Mutating a minibinder against an archaeal Gins51 C-terminal domain-containing protein

The surface that the binder covered ran from a group of helices, across an exposed loop, to the edge of a beta sheet. It belonged to the target, a Gins51 C-terminal domain-containing protein from Archaea, and the 69-residue minibinder met it with two helices and two strands.

Target sequence: MLSYNDLYETLRKEKYSDQLQQLTKSFILDVGEYFREKKEGFEMTGDMFSDSVLRAKKQFENSKAIFRELMLRRKKKILNLVFVAAETGIMKRDFSNMLDFEKELFEELVKAVEEGDGKMRDMMEGVSEKDEDINRMIVTNEEVEEIVDMNGNSVGPFKKGELVNLDSKVAEILVSSGKAKFIDV

Starting binder: SRRREEAERFLRAAEEIIRAEAQDEEFKENILRSVRRKVEEAGGNWQLNLDVDPKTGEVLAYRVRSSRQ

Modelled complex:
């Protein structure tokens, strides 16, 4: 059974870390049960002006404020993760620490941000096409240091296991040296 | 066209790698959706990196980057 101290400590962990904190899968249900039981407890008392009832009501209001702050702080972190995911990607830990409804919100928001970014990119590129002929796809077998291609452009560095679409001449060099292999389709 | 054909080949290769490396189904699907959206929208050269825990083989993070020219 979730307690007032459990709720307080949950907020404290969330407040003092930049990382989205793990919650139990049943957290929202547990908080709902906590609120129901506390409210029923002081509402069933015959003396509504007793000091004990007034203290119980105050603790109940404080616990609601703690929960609201907790969920707000989590939402802010999730919004930041949306930005990062739309740009590049995120860690499994951060995704896994989201509650199920938070994951659903996250996915919807990432999609929306990416769609918006795509529209801006399309508007900027409407005048000319880039030359994309003569590329090959490779996967690196090991870390690959930065190298210079035939045109003097820098290529890499690449981490092990990276999927990259490169100029075919550079790709053949990396594959022939054993540092990568072509992706067959 | 050539861009579309190239993007489709990358997506197939990326999906194959992701399915082979990612163990958590929810995160796997998150990665797949992210890669698909980015590739379809970005065009040009791009890179996929999966950070894999060498002890467990589990995918701990992903990064998808596209270069514009």
């Amino acid at each position: 059974m979730l307690s007032y101290n459990d709720l307080y400590e949950t907020l404290r962990k969330e407040k003092y870390s930049d990382q989205l904190q793990q919650l139990t899968k049943s957290f929202i249900l547990d908080v709902g049960e906590y609120f129901r039981e506390k409210k029923e407890g002081f509402e069933m008392t015959g003396d509504m002006f007793s000091d004990s009832v007034l203290r119980a009501k105050k603790q109940f209001e404080n616990s609601k404020a703690i929960f609201r702050e907790l969920m707000l702080r989590r939402k802010k972190k999730i919004l930041n993760l949306v930005f990062v995911a739309a740009e590049t990607g995120i860690m499994k830990r951060d995704f896994s620490n989201m509650l199920d409804f938070e994951k659903e919100l996250f996915e919807e928001l990432v999609k929306a941000v990416e769609e918006g970014d795509g529209k801006m990119r399309d508007m900027m590129e409407g005048v000319s096409e880039k030359d994309e002929d003569i590329n090959r796809m490779i996967v690196t077998n090991e870390e690959v240091e930065e190298i210079v291609d035939m045109n003097g452009n820098s290529v890499g560095p690449f981490k092990k296991g990276e999927l990259v679409n490169l100029d075919s001449k550079v790709a053949e060099i990396l594959v022939s040296s054993g540092k990568a292999k072509f992706i067959d389709v | 066209s050539r861009r579309r054909e190239e993007a489709e080949r990358f997506l197939r290769a990326a999906e194959e790698i992701i399915r082979a490396e990612a163990q958590d189904e929810e995160f796997k699907e998150n990665i797949l959706r992210s890669v698909r959206r980015k590739v379809e929208e970005a065009g040009g050269n791009w890179q996929l990196n999966l950070d894999v825990d060498p002890k467990t083989g589990e995918v701990l993070a992903y990064r998808v980057r596209s270069s514009r020219q």

All structures and outcomes here were computed from models of the interface, not measured. Each variant was made from the best design so far, called the parent.

The first variant carried N49->E, in the binder's first strand, where the asparagine had rested against target E162. Once it was introduced, the design became a far weaker predicted binder. It could not be placed reliably on the target, plausibly because the new carboxylate repelled that of E162.

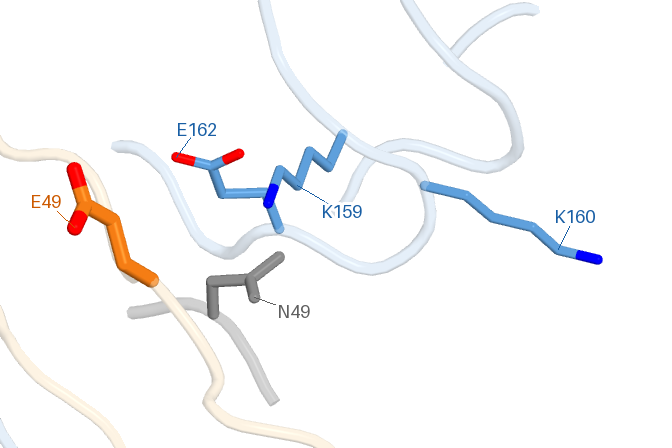
N49->E is laid onto the parent's pose, with the old side chain gray, the new one orange and target K159, K160 and E162 blue. Dashes in these pictures mark polar contacts in a single prediction; the discussion ignores those that don't recur across predictions.

The next variant combined F10->L, F27->L, L48->V and A61->S. F10 had touched target M137 and L163, F27 target M91, K92 and F95, and A61 target M91, while L48 paired its backbone with target L163. After these mutations, the binder was predicted to hold on far more loosely than the parent. No dependable pose emerged. Trimming hydrophobic side chains on both halves of the interface may have been too much, though no single mutation could be blamed.

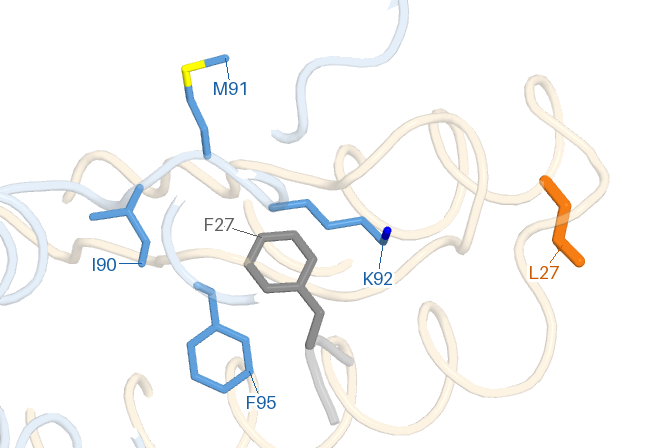
F27->L is laid onto the parent's pose beside target I90, M91, K92 and F95.

E6->Q, E41->R, Q47->Y and N49->S came together. E6 had grazed target N135 and N165, and E41 sat against the like-charged target E114. Q47 had touched target F158, E162 and V164, and N49 target E162. When these mutations were introduced, predicted binding improved, and this variant became the parent. Q6 settled on target N135, R41 on target E114 and G118, and Y47 on target F158 and V164, while S49 hydrogen-bonded to target E162. Removing an acid beside E114 may have helped, although R41 now lay near the positive target R121.

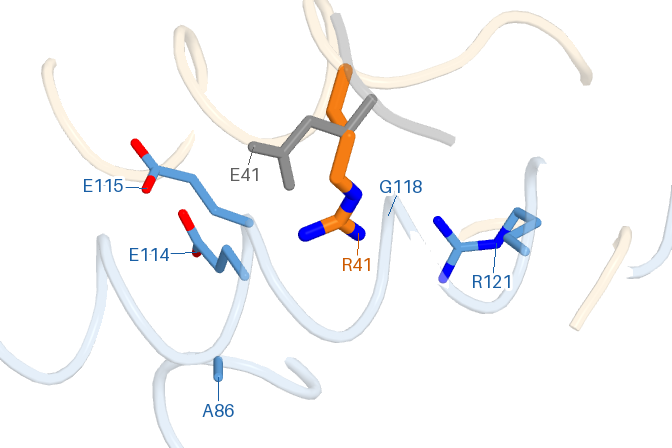
E41->R is shown with target E114, G118 and R121.

F10->P, V59->K and Y62->L followed. F10 had lain against target M137, L163 and N165, V59 had brushed target K92, and Y62 had covered target G89 while pairing with the backbone of target I90. The mutations severely compromised predicted affinity, leaving no trustworthy pose. Proline, which lacks the backbone NH that a helix needs, was one likely culprit.

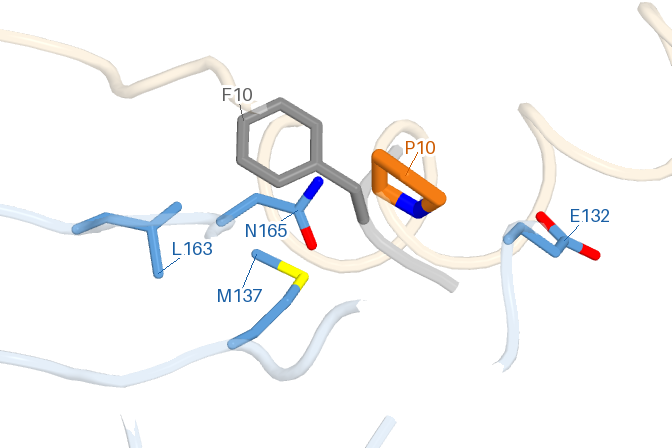
F10->P is shown with target M137, L163 and N165.

Y62->W alone enlarged the ring over target G89. In this binder, it impaired predicted binding. Tryptophan kept the tyrosine's contacts, but binder K38 lost its hold on target A85 and T88, so the bulkier ring may have disturbed nearby packing.

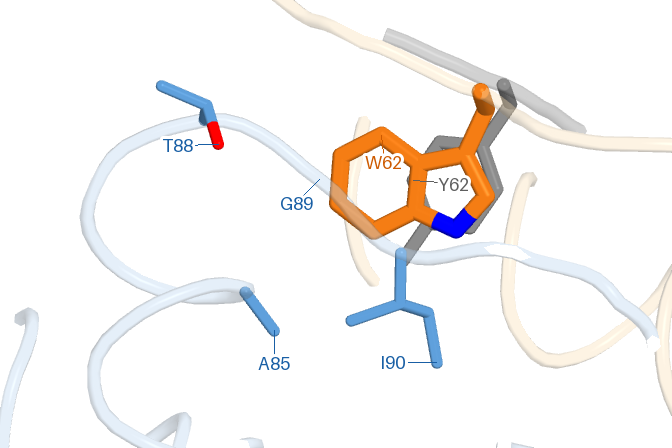
Y62->W is shown with target A85, T88, G89 and I90.

F27->M replaced the second-helix ring that lay against target M91, K92 and F95. With it, the design became a far weaker predicted binder and had no reliable pose. Methionine is hydrophobic too, which suggested that this site needed the shape of a flat, rigid ring.

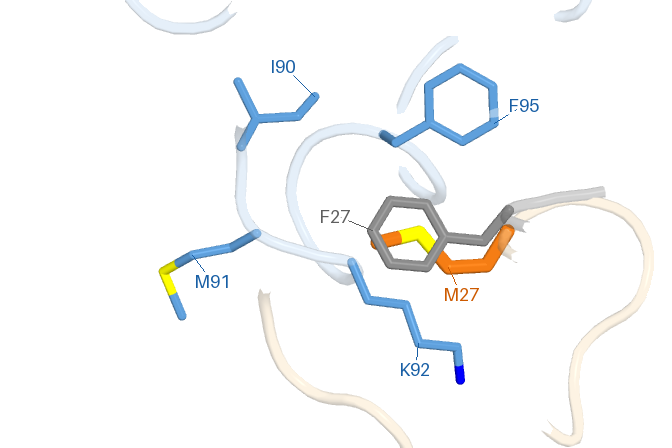
F27->M is shown with target I90, M91, K92 and F95.

Next came Q6->E, R41->E, Y47->N and S49->D. Q6 had touched target N135, R41 target E114 and G118, Y47 target F158 and V164, and S49 target E162. Afterwards, the modelled binder held on far more loosely than the parent and could not be positioned with confidence. The first two mutations merely restored starting residues, so suspicion fell on the small, polar N47 and on D49, another acid beside target E162.

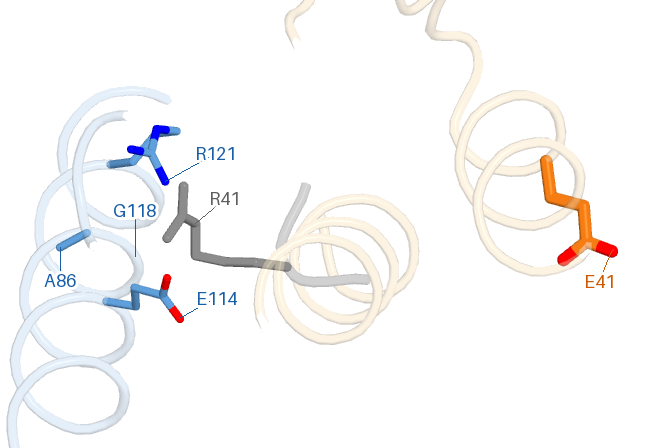
R41->E is laid onto the parent's pose beside target E114, G118 and R121.

F27->E put a charge where the ring had met target M91, K92 and F95. When it entered the parent, predicted binding declined steeply, and no credible pose remained. Any attraction to K92 probably could not repay the cost of pressing a carboxylate against hydrophobic side chains.

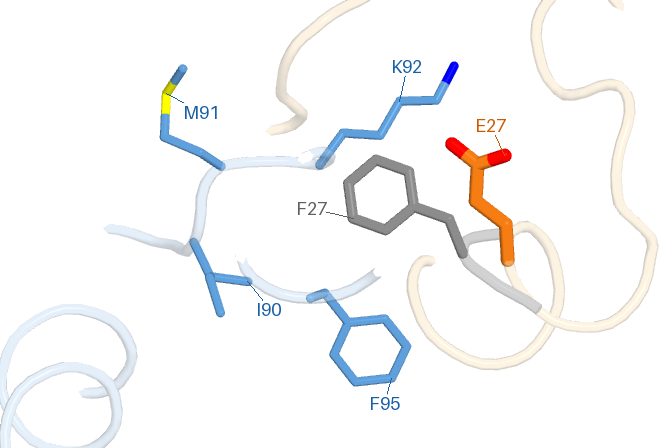
F27->E is shown with target I90, M91, K92 and F95.

F27->W offered a larger ring to the same target residues, M91, K92 and F95. The mutation boosted predicted affinity and was carried forward. Tryptophan kept those contacts and also reached target I90, so its broader face probably covered the patch more completely.

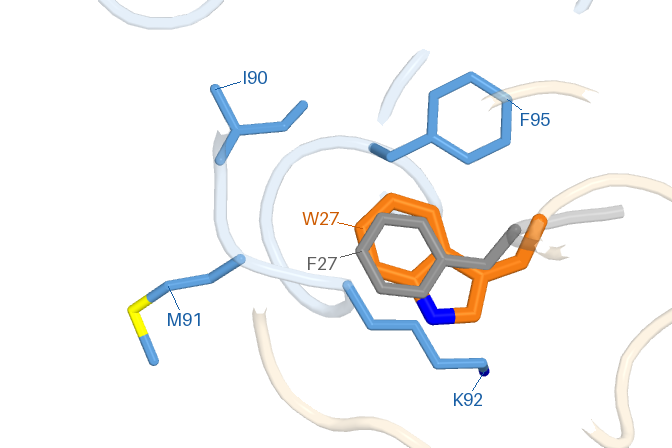
F27->W is shown with target I90, M91, K92 and F95.

Another variant combined N45->H, L48->I, E58->D and R68->Q. N45 had touched target L166, L48 the backbone of target L163, and E58 target K92, while R68 formed a salt bridge with target E125. Together they greatly impaired predicted binding. H45, I48 and D58 each gained contact, but Q68 let go of the target, and binder G44 lost its backbone hydrogen bonds to target N135 and N165. These losses may have outweighed the gains, though they did not clearly explain so large a drop.

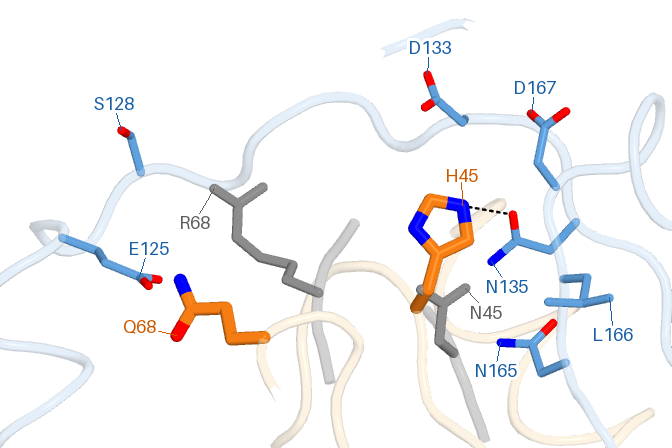
N45->H and R68->Q are shown with target E125, N135 and L166.

Q6->E, N30->L and L48->F were then made together. Q6 had touched target N135, N30 target F95, and L48 the backbone of target L163. Once they were introduced, the design became a tighter predicted binder and the new parent. E6 drew back, L30 spread across target F95, F106 and E107, and F48 added side-chain packing on target L163 to its backbone bond. The extra hydrophobic contact was the likely benefit, but the credit could not be divided.

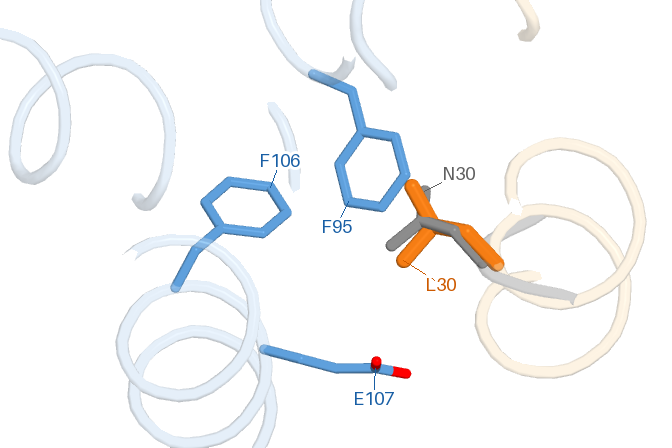
N30->L is shown with target F95, F106 and E107.

W27->F, L30->V, A61->G and R68->S followed. W27 had covered target I90, M91, K92 and F95, L30 target F95, F106 and E107, and A61 target M91, while R68 paired with target E125. After these mutations, the binder was predicted to hold on more loosely than the parent. F27 fell short of target I90, V30 kept only target F95, G61 scarcely made contact, and S68 traded the salt bridge for a hydrogen bond. The smaller side chains presumably buried less surface.

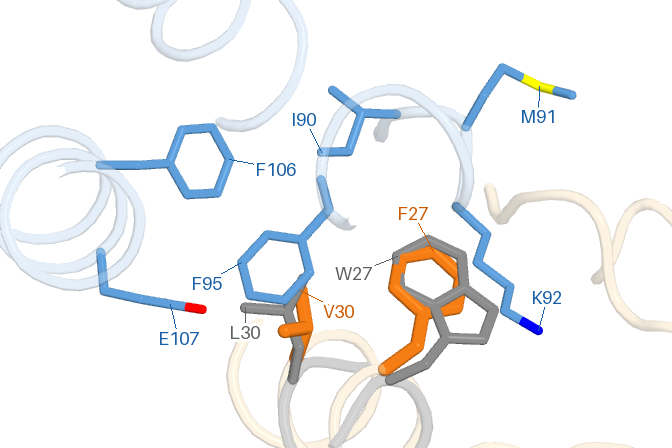
W27->F and L30->V are shown with target I90, F95, F106 and E107.

L30->F placed a ring where leucine had met target F95, F106 and E107. When it was introduced, predicted binding held steady, and the parent was kept. F30 also reached target I90, but binder G44 lost its hydrogen bonds to target N135 and N165, perhaps cancelling the gain.

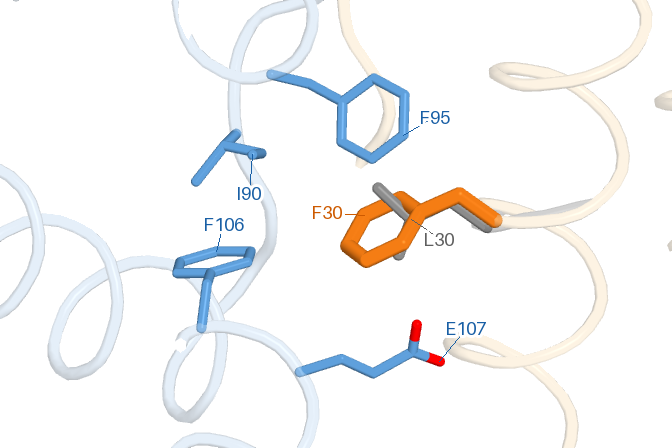
L30->F is shown with target I90, F95, F106 and E107.

The next variant carried A14->L, I17->V, R41->M and R68->L. A14 had grazed target L163 and I17 had leaned on it. R41 by now only brushed target K111, E114 and E115, and R68 paired with target E125. The mutations compromised predicted affinity. M41 met target E114 and R121, and L68 touched R121, but L14 and V17 made no lasting contact. Losing the packing of I17 and the salt bridge of R68 may have been the cost.

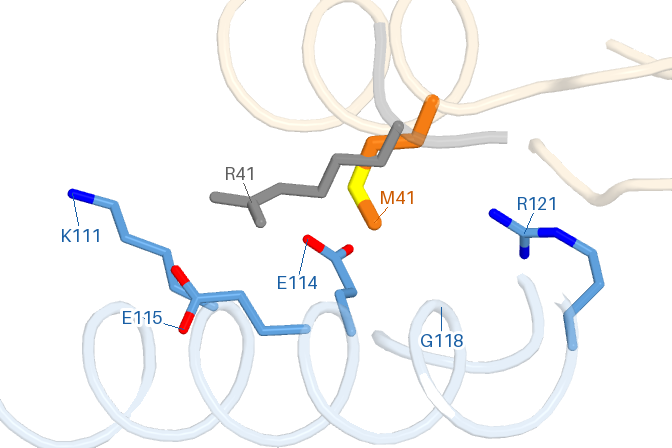
R41->M is shown with target K111, E114, E115 and R121.

R63->K changed a second-strand residue that had only skimmed target T88 and K159. It had no appreciable effect on predicted binding and was not kept. Lysine likewise only skimmed target T88 and G89, so keeping the charge at a peripheral position probably changed little.

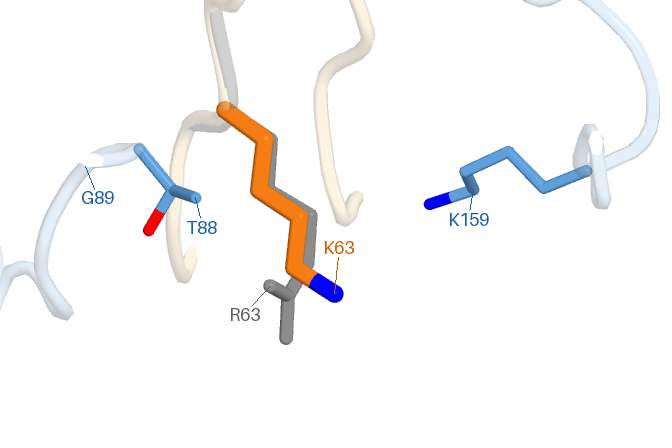
R63->K is shown with target T88, G89 and K159.

W27->I, N45->D and W46->V came next. W27 had covered target I90, M91, K92 and F95, N45 had engaged target N135 and L166, and W46 had paired with the backbone of target N165. Once they were introduced, the design became a far weaker predicted binder. I27 kept only target K92, while D45 and V46 hardly reached the target, suggesting that both halves of the interface had loosened.

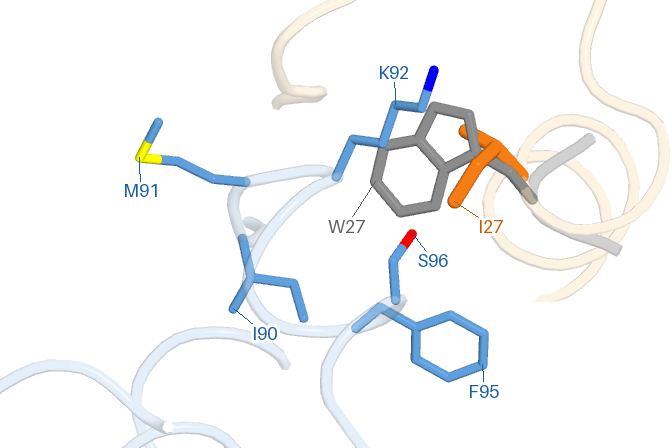
W27->I is shown with target I90, M91, K92 and F95.

F10->H, E26->G and D51->F were combined. F10 had lain on target M137, L163, V164 and N165, E26 had touched target F95 and formed a salt bridge with target K103, and D51 had grazed target K159. Afterwards, the modelled binder held on more loosely than the parent. The pose shifted: H10 moved to target I134 and N135, G26 lost the salt bridge, and F51 met target K159. The more polar histidine may have suited the patch around target L163 poorly.

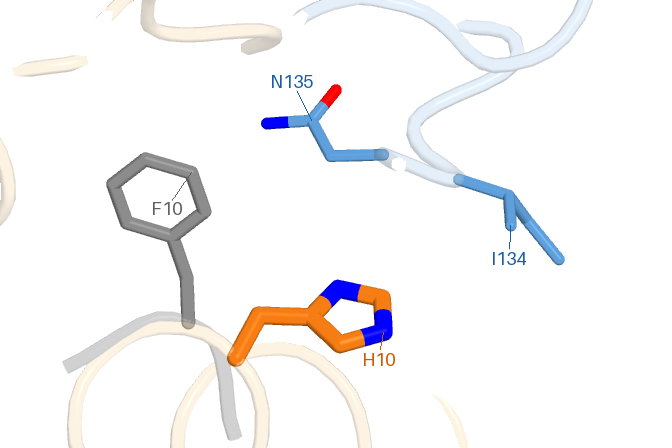
F10->H is shown with target I134 and N135, with the parent laid onto the new pose.

F10->L, E26->D and V59->S were also tried together. F10 had covered the patch around target M137 and L163, E26 had met target F95 and K103, and V59 had brushed target K92. When they entered the parent, predicted binding declined sharply. L10 lost target V164, D26 kept its salt bridge but lost target F95, and S59 stayed peripheral. These modest changes did not fully explain the size of the fall.

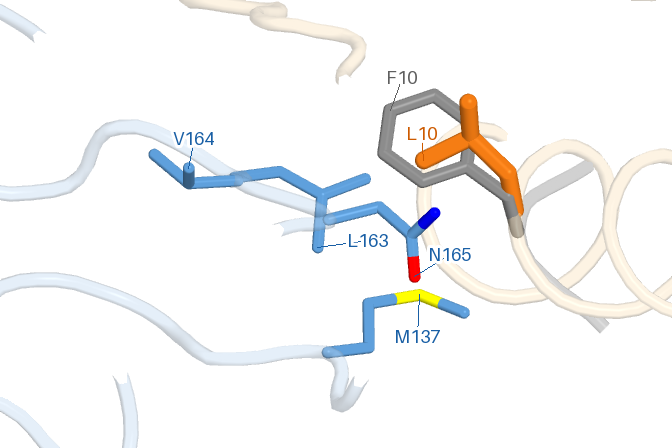
F10->L is shown with target M137, L163, V164 and N165.

The best design carried F27->W, N30->L, E41->R, Q47->Y, L48->F and N49->S, with position 6 back at its original glutamate. It was predicted to bind far better than the starting design, through a confidently modelled interface.

Final binder: SRRREEAERFLRAAEEIIRAEAQDEEWKELILRSVRRKVERAGGNWYFSLDVDPKTGEVLAYRVRSSRQ

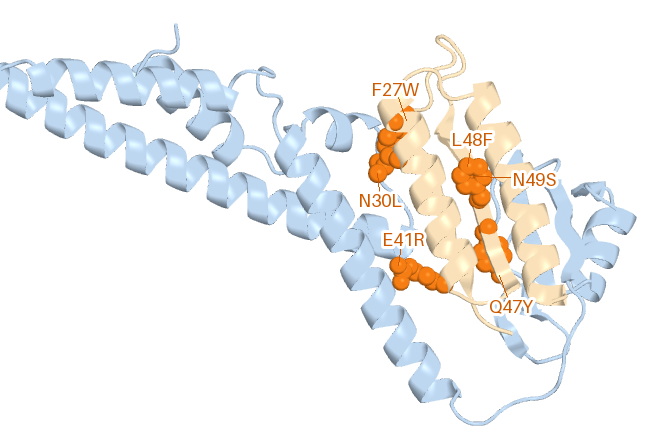
The final complex shows the target in pale blue, the binder in pale orange and the side chains that differ from the start as orange spheres.

Against this target, the predictions favored a binder that paired one strand with target L163 and N165 and the other with target T88, I90 and K92, then covered the neighboring hydrophobic patches. The clearest preference was for a large aromatic at binder position 27, ideally tryptophan, with leucine or phenylalanine at 30. On the evidence of combined mutations, they also favored F10, I17, Y47 and F48 around target L163 and V164, a small neutral residue at 49, no acid at 41, and R68 within reach of target E125. They disfavored an acid facing target E162, a non-aromatic residue at binder position 27, tryptophan at 62, and shrinking several interface side chains at once.